User: The target is an MbtH family protein from Streptomyces triticirhizae: MDSITAYARYDADWHIFVHEGDRSLGYCAGHPEEEFDPEDGTAALREGGWEVTGPWVEVPADAPDAEEGQWAAPVVRIAPETETVL

The starting binder is a nanobody, numbered sequentially rather than by an antibody scheme: QVQLQESGGGLVQPGGSLRLSCTASESISSFDAVGWYRQISGKERELVARIIILNDRTDYSDSVKGRFTITRDNTKNTVYLQMNSLKRGDTAVYYCNAVYLVNPRFPSIWGQGTQVTVSS

A model of the two together, with the target as the first chain:
């Protein structure tokens, strides 16, 4: 199974994109303050159905796929419980 | 190219109501999230309300909870902000914002803004 990565980028608040390679799998939003808060990012991902499995790291400005500074962390999809008919 | 058009702003007395509309040039089902931000004079833009398209979860700032409601109408490609019990502190330029699922490196899409003025 390919690794899945969350990327956090700031524009008015933190926007968190979830990718498997070059395929987008989801979106979550974080807090409004410009300084990144890893605990907030992790909580936002969990609410969106993703569990962070490693440290948040700042991606360098000259990374091949990054235009500007952003944060990244490995994630997995939180497996849904057996579907419950309500 | 995707465009957002806000409408519904204006002058209203304290305690009054307004409904803002944000109409997209493409289907809103193509977005991850659509939200309303506001810019109070002299401050940075702040989130007011957001709807996450995939699951309809909504987020509201504490200052508007219980007074503002975000909804969507896919058939009109429109997201609404119903603003009730307006206060002078709600005076701001309100911006619609949309985030595309397909382009995670691109900044969100912004409308031009609509002025809301709450004054007697």
């Amino acid at each position: 199974m390919d690794s899945i990565t969350a990327y956090a980028r700031y524009d008015a608040d933190w926007h968190i994109f979830v990718h498997e390679g070059d395929r987008s799998l989801g979106y979550c939003a974080g807090h409004p303050e410009e300084e990144f808060d890893p605990e907030d990012g992790t909580a936002a991902l969990r609410e969106g159905g993703w569990e962070v499995t490693g440290p948040w790291v700042e991606v360098p400005a000259d990374a091949p796929d990054a235009e500007e500074g952003q944060w990244a962390a490995p994630v997995v999809r939180i497996a849904p419980e057996t579907e419950t008919v309500l | 190219q995707v465009q957002l058009q806000e409408s519904g702003g204006g002058l209203v007395q304290p305690g009054g109501s307004l409904r803002l509309s944000c109409t997209a040039s493409e289907s809103i089902s193509s977005f991850d999230a659509v939200g309303w931000y506001r810019q109070i004079s002299g401050k940075e833009r702040e989130l007011v309300a957001r709807i996450i398209i995939l699951n309809d979860r909504t987020d509201y700032s504490d200052s508007v909870k219980g007074r503002f409601t975000i909804t969507r109408d896919n058939t009109k490609n429109t997201v609404y902000l119903q603003m009730n019990s307006l206060k002078r502190g709600d005076t701001a330029v309100y911006y619609c914002n949309a985030v595309y699922l397909v382009n995670p490196r691109f900044p969100s899409i912004w409308g031009q803004g609509t002025q809301v003025t709450v004054s007697s």

Where does it sit?

Model: On target strands bearing Phe17, His19 and Tyr27, and a neighboring acidic stretch with Asp11 and Asp13. Every structure here, and every effect on binding, comes from prediction rather than measurement. Each mutant is compared with the reference, the best design so far.

User: What does arginine in place of Tyr100, in CDR3, do?

Model: Tyr100 only grazes target Phe17. The mutant is predicted to bind much more tightly and becomes the reference. Arginine grazes the same ring, so contacts don't explain the gain, though positive charge may suit this acidic target.

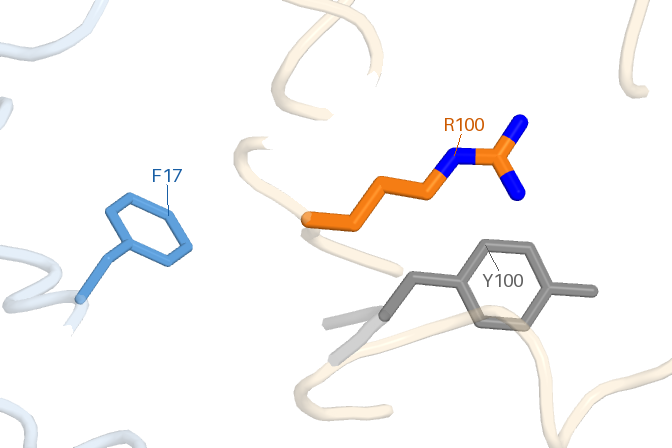
Arginine in place of Tyr100 near target Phe17, with the old side chain gray, the new one orange and target residues blue. These views use one predicted model apiece and draw its polar contacts as dashes; the text goes by what most predictions agree on, which may be fewer bonds.

User: And isoleucine in place of Arg50 with proline in place of Ile52, in CDR2?

Model: Both original residues lie against target Tyr27, and Arg50 forms a salt bridge with target Asp13. The calculation strongly disfavors the pair and yields no reliable pose. Isoleucine cannot make that bridge, and proline may distort the backbone.

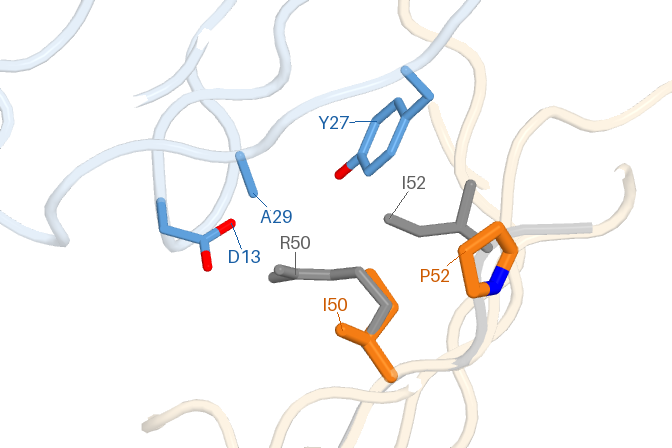
Isoleucine in place of Arg50 and proline in place of Ile52, overlaid on the reference pose by target Asp13, Tyr27 and Ala29.

User: What about leucine in place of Ser29, glutamate in place of Asp32 and phenylalanine in place of Leu101?

Model: In CDR1, Ser29 has no lasting contact, while Asp32 meets target Phe17 and Tyr27 and hydrogen-bonds to target Ser24. Leu101 rests on target Tyr7, Phe17 and His19. The modelled interaction gets stronger, and all three carry forward. Leu29 makes no steady contact, Glu32 keeps aspartate's partners, and Phe101 adds target Arg9, including a backbone hydrogen bond. A ring plausibly suits this aromatic patch, but no mutation is isolated.

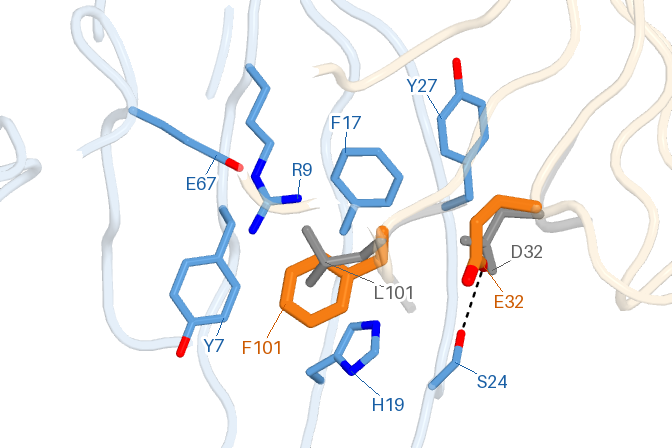
Phenylalanine in place of Leu101 and glutamate in place of Asp32, with target Tyr7, Arg9, Phe17, His19, Ser24 and Tyr27.

User: Arginine in place of Phe101 with leucine in place of Arg105?

Model: Phe101 covers that patch, while Arg105 brushes target Asp65 and Glu67. Predicted binding is much weaker. The pose shifts, Arg101 finds no steady partner, and Leu105 meets target Arg9 and Glu68. Losing the ring's packing is a likely contributor.

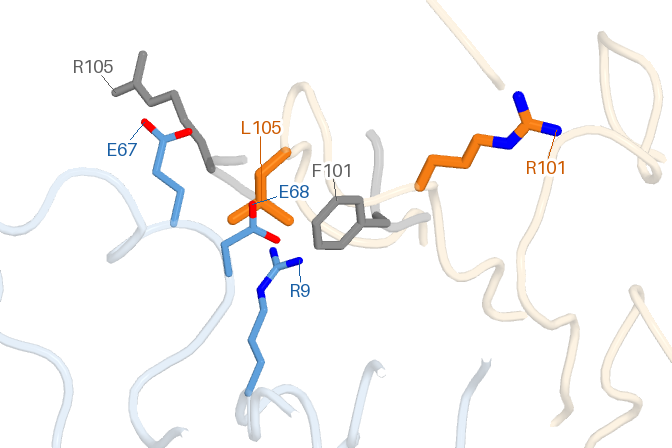
Leucine in place of Arg105 and arginine in place of Phe101, with the reference overlaid on the new pose near target Arg9, Glu67 and Glu68.

User: Glycine in place of Asn103?

Model: This CDR3 asparagine just reaches target Arg9. The modelled interaction is essentially unchanged, and the reference stays. Glycine makes no lasting contact, suggesting that the touch matters little.

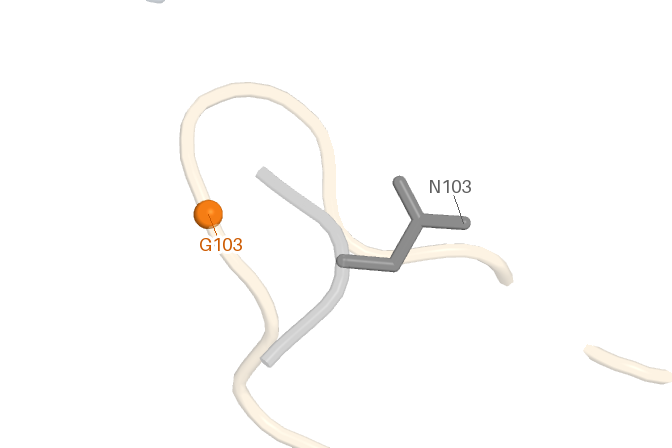
Glycine in place of Asn103, with the reference overlaid on the new pose and no target residue close enough to draw.

User: How about alanine in place of Phe101, tyrosine in place of Pro104 and arginine in place of Ser108?

Model: Besides Phe101's packing, these CDR3 residues supply Pro104's light contact with target Arg9 and Glu67, and Ser108's hydrogen bond to target Asp11. The mutant is heavily disfavored by the calculation. No dependable pose emerges; alanine may leave the aromatic patch bare, and arginine may crowd serine's spot.

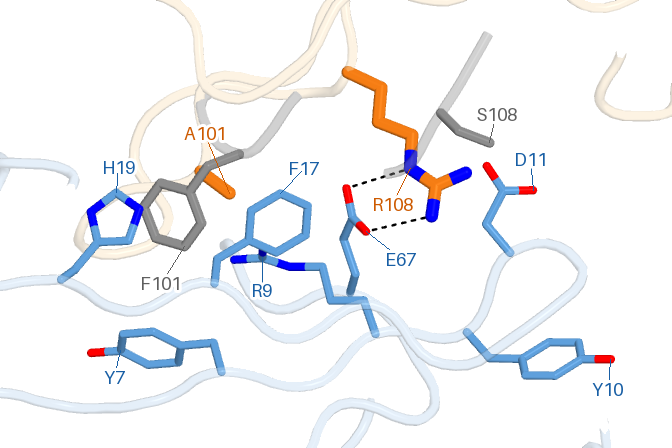
Alanine in place of Phe101 and arginine in place of Ser108, near target Tyr7, Asp11, Phe17 and His19.

User: Tyrosine in place of Asn103, leucine in place of Phe106 and threonine in place of Ser108?

Model: Asn103 and Phe106 skim target Arg9 and Glu67 respectively, and Ser108 bonds to target Asp11. This mutant is predicted to bind far more weakly. Thr108 keeps the bond, Leu106 skims target Arg9, and Tyr103 reaches target His19, Asp22 and Glu68. But the pose shifts, parting Phe101 from target Tyr7 and Glu32 from target Phe17, which may outweigh the additions.

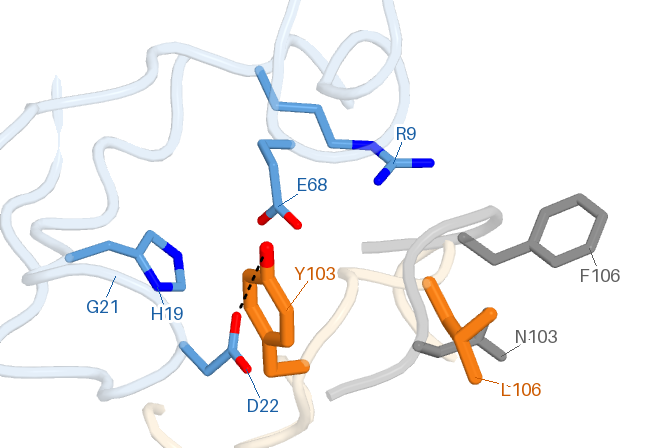
Tyrosine in place of Asn103 and leucine in place of Phe106, with the reference overlaid on the new pose near target Arg9, His19, Asp22 and Glu68.

User: Glycine in place of Pro104?

Model: Pro104 sits at the fringe of target Arg9 and Glu67. The modelled interaction gets weaker. Gly104 makes a backbone hydrogen bond to target Gln70, but the binder moves: Glu32 and Ala33 leave target Tyr27, and framework Tyr37 switches its hydrogen bond from target Asp13 to Asp11. Proline's rigidity may help position this version of the loop.

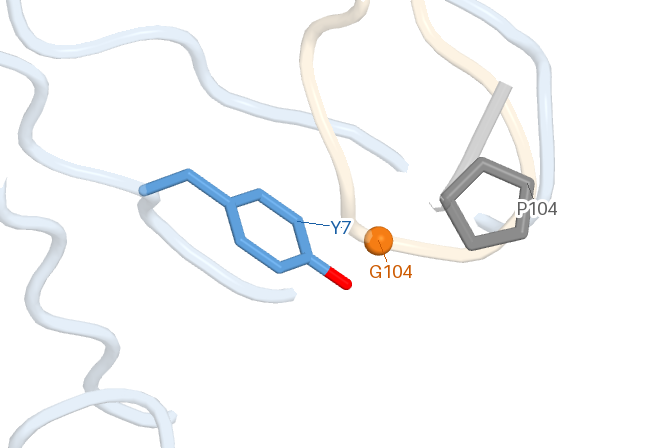
Glycine in place of Pro104, with the reference overlaid on the new pose near target Tyr7.

User: Tyrosine in place of Arg50 with serine in place of Pro104?

Model: Arg50 engages target Asp13 and Tyr27, while Pro104 is peripheral. The calculation strongly disfavors this mutant. In a shifted pose, Tyr50 only grazes target Tyr27 and Ser104 grazes target Gln70. The missing salt bridge and a looser loop could both contribute.

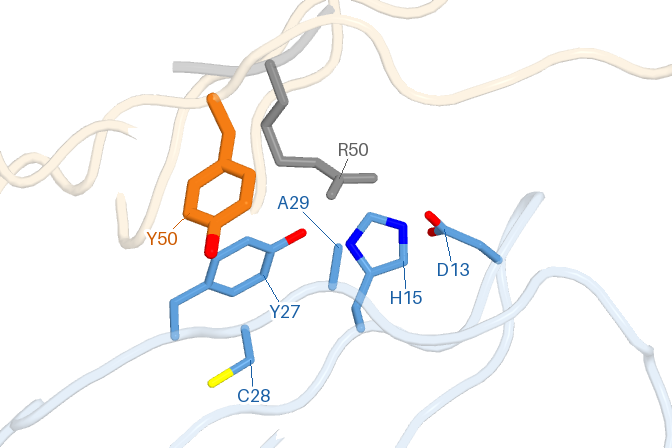
Tyrosine in place of Arg50, with target Asp13, His15, Tyr27 and Ala29.

User: Isoleucine in place of Leu54 with leucine in place of Phe101?

Model: Leu54, in CDR2, leans on target Leu25, and Phe101 covers the aromatic patch. Binding is predicted to be much weaker. Ile54 loses steady contact, and Leu101 merely brushes target Ser24. Both remain hydrophobic, so shape probably matters.

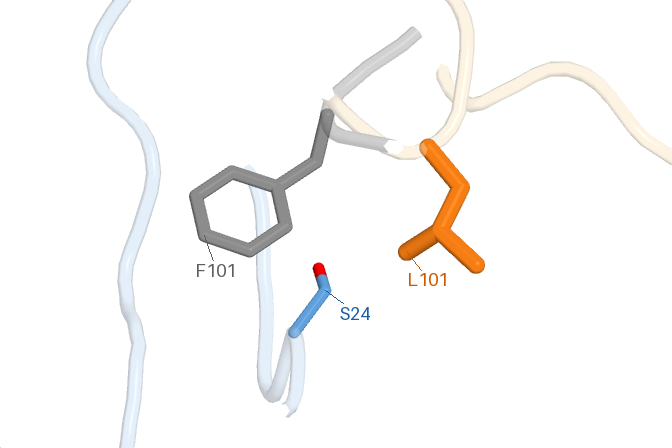
Leucine in place of Phe101, with the reference overlaid on the new pose near target Ser24.

User: Aspartate in place of Glu32 with valine in place of Phe101?

Model: Glu32 contacts target Phe17, Ser24 and Tyr27, and Phe101 spans target Tyr7, Arg9, Phe17 and His19. The modelled interaction gets far weaker. The pose shifts, Asp32 hardly reaches target Ser24, and Val101 retains only target Phe17 and His19. Together, the shorter side chains seem to cover too little.

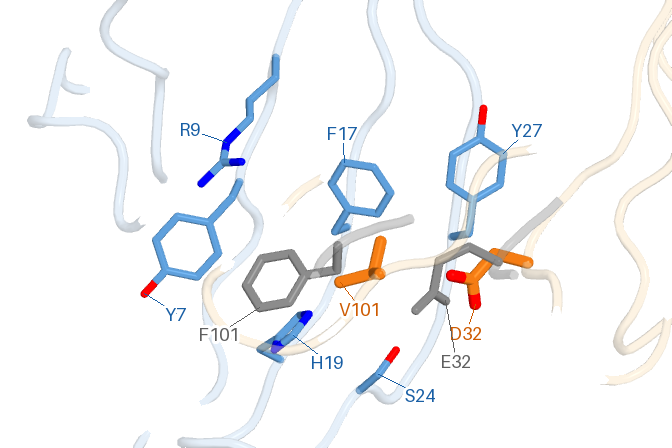
Valine in place of Phe101 and aspartate in place of Glu32, with target Tyr7, Arg9, Phe17, His19, Ser24 and Tyr27.

User: Lysine in place of both Pro104 and Arg105?

Model: Both lightly touch target Glu67, with Pro104 also near target Arg9 and Arg105 near target Asp65. The pair is strongly disfavored by the calculation. The binder docks differently, with Lys104 at target Tyr7 and Gln70, and Lys105 at target Asp62. Extra positive charge apparently isn't enough to hold the original arrangement.

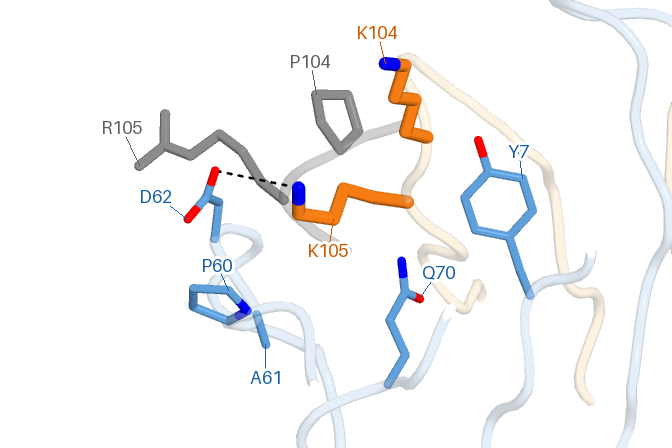
Lysine in place of Arg105 and Pro104, with the reference overlaid on the new pose near target Tyr7, Asp62 and Gln70.

User: Aspartate in place of Glu32, serine in place of Leu54 and tyrosine in place of Asn103?

Model: On the target, Glu32 meets Phe17, Ser24 and Tyr27, Leu54 meets Leu25, and Asn103 skims Arg9. The mutant is predicted to bind much more weakly. In a different pose, Asp32 keeps target Phe17 and bonds to target His19, while Ser54 and Tyr103 make only glancing contacts. Losing leucine's hydrophobic contact may contribute.

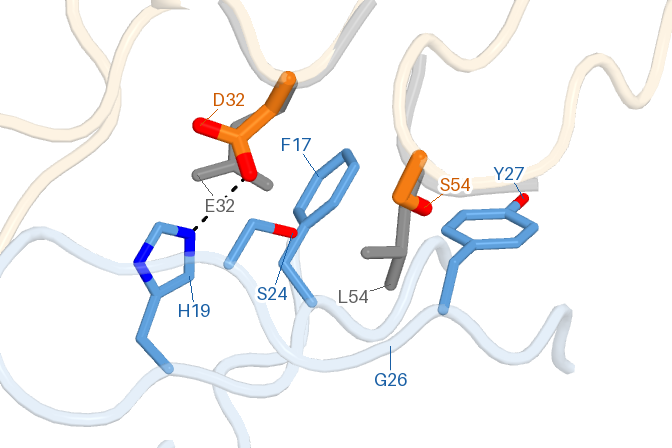
Aspartate in place of Glu32 and serine in place of Leu54, with the reference overlaid on the new pose near target Phe17, His19, Ser24 and Tyr27.

User: Tryptophan in place of Phe101 with threonine in place of Ser108?

Model: Phe101 lies across the aromatic patch, and Ser108 bonds to target Asp11. The modelled interaction weakens greatly. Thr108 keeps its bond, and Trp101 hydrogen-bonds to target His19 and Glu68 but misses target Tyr7 and Arg9. Binder residues Glu32, Arg50 and Val99 each lose a contact, so the added bulk may unseat the surrounding interface.

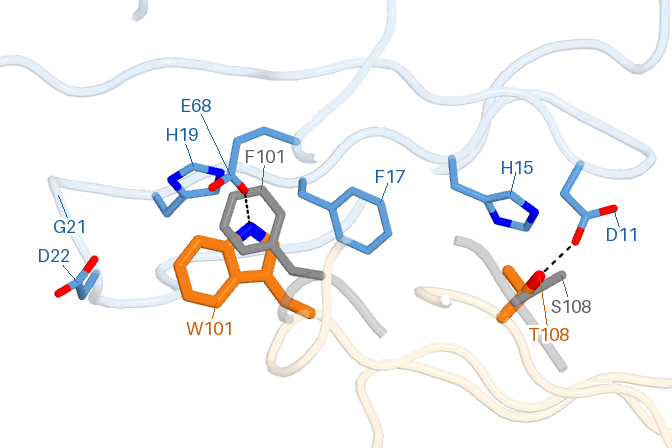
Tryptophan in place of Phe101 and threonine in place of Ser108, with target Asp11, His15, Phe17, His19 and Glu68.

User: Leucine in place of Ile52, valine in place of Leu54 and leucine in place of Arg105?

Model: Ile52 rests on target Tyr27, Leu54 on target Leu25, and Arg105 brushes target Asp65 and Glu67. The calculation heavily disfavors the combination. Without a trustworthy pose, altered CDR2 packing and lost charge are only candidate explanations.

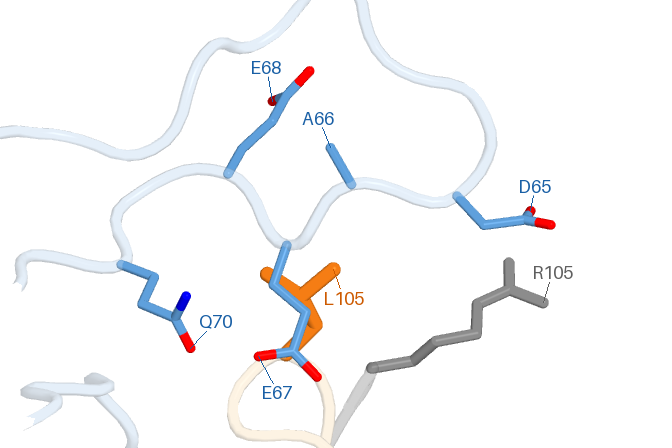
Leucine in place of Arg105, overlaid on the reference pose near target Asp65, Glu67 and Glu68.

User: Glycine in place of Pro104 with glutamate in place of Pro107?

Model: Pro104 skims target Arg9 and Glu67, and Pro107 rests against target Arg9. This mutant is predicted to bind more tightly and becomes the reference. Gly104 grazes target Gln70 and Glu107 has no steady partner, but Phe106 gains contact with target Asp11, and Glu32 a hydrogen bond to target His19. Since Gly104 alone is disfavored, its effect seems to depend on position 107; removing both prolines may let CDR3 settle differently.

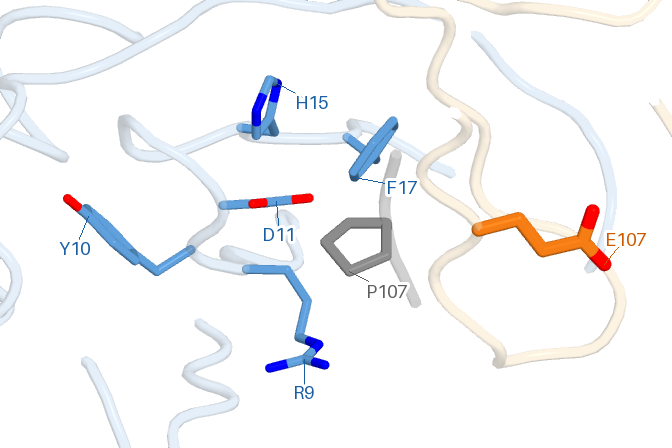
Glutamate in place of Pro107, with target Arg9, Tyr10, Asp11, His15 and Phe17.

User: Which design comes out best overall?

Model: That one, predicted to bind far more tightly than the start, with a confidently modelled interface. It carries Leu29, Glu32, Arg100, Phe101, Gly104 and Glu107: QVQLQESGGGLVQPGGSLRLSCTASESILSFEAVGWYRQISGKERELVARIIILNDRTDYSDSVKGRFTITRDNTKNTVYLQMNSLKRGDTAVYYCNAVRFVNGRFESIWGQGTQVTVSS

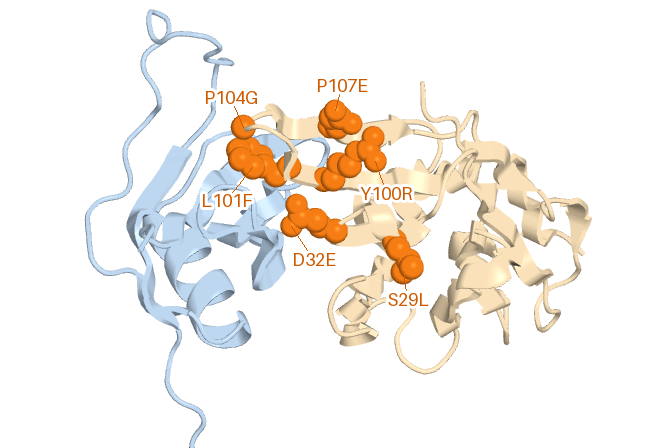
The final complex, with the target pale blue, the binder pale orange and side chains that differ from the start as orange spheres.

User: So what does this target want from a binder?

Model: The predictions favor well-fitted packing over its aromatic strands: Phe101 on target Tyr7, Phe17 and His19, with Val99 and Phe106 sharing target His15 and Phe17. Binder Ala33 and Ile52 cover target Tyr27, and Leu54 meets target Leu25.

They also favor polar partners around that core: Arg50 and Arg105 pairing with target Asp13 and Asp65, Glu32 bonding to target His19 and Ser24, Tyr37 to target Asp13, and Ser108 and Trp110 to target Asp11. Arg100 is favored without an obvious partner, as is Gly104 when accompanied by Glu107.

The calculations argue against replacing Arg50, Leu54, Phe101, Arg105 or Ser108, even conservatively, though those replacements all come in combinations, leaving individual blame uncertain. They also warn against gaining peripheral contacts at the expense of the central packing.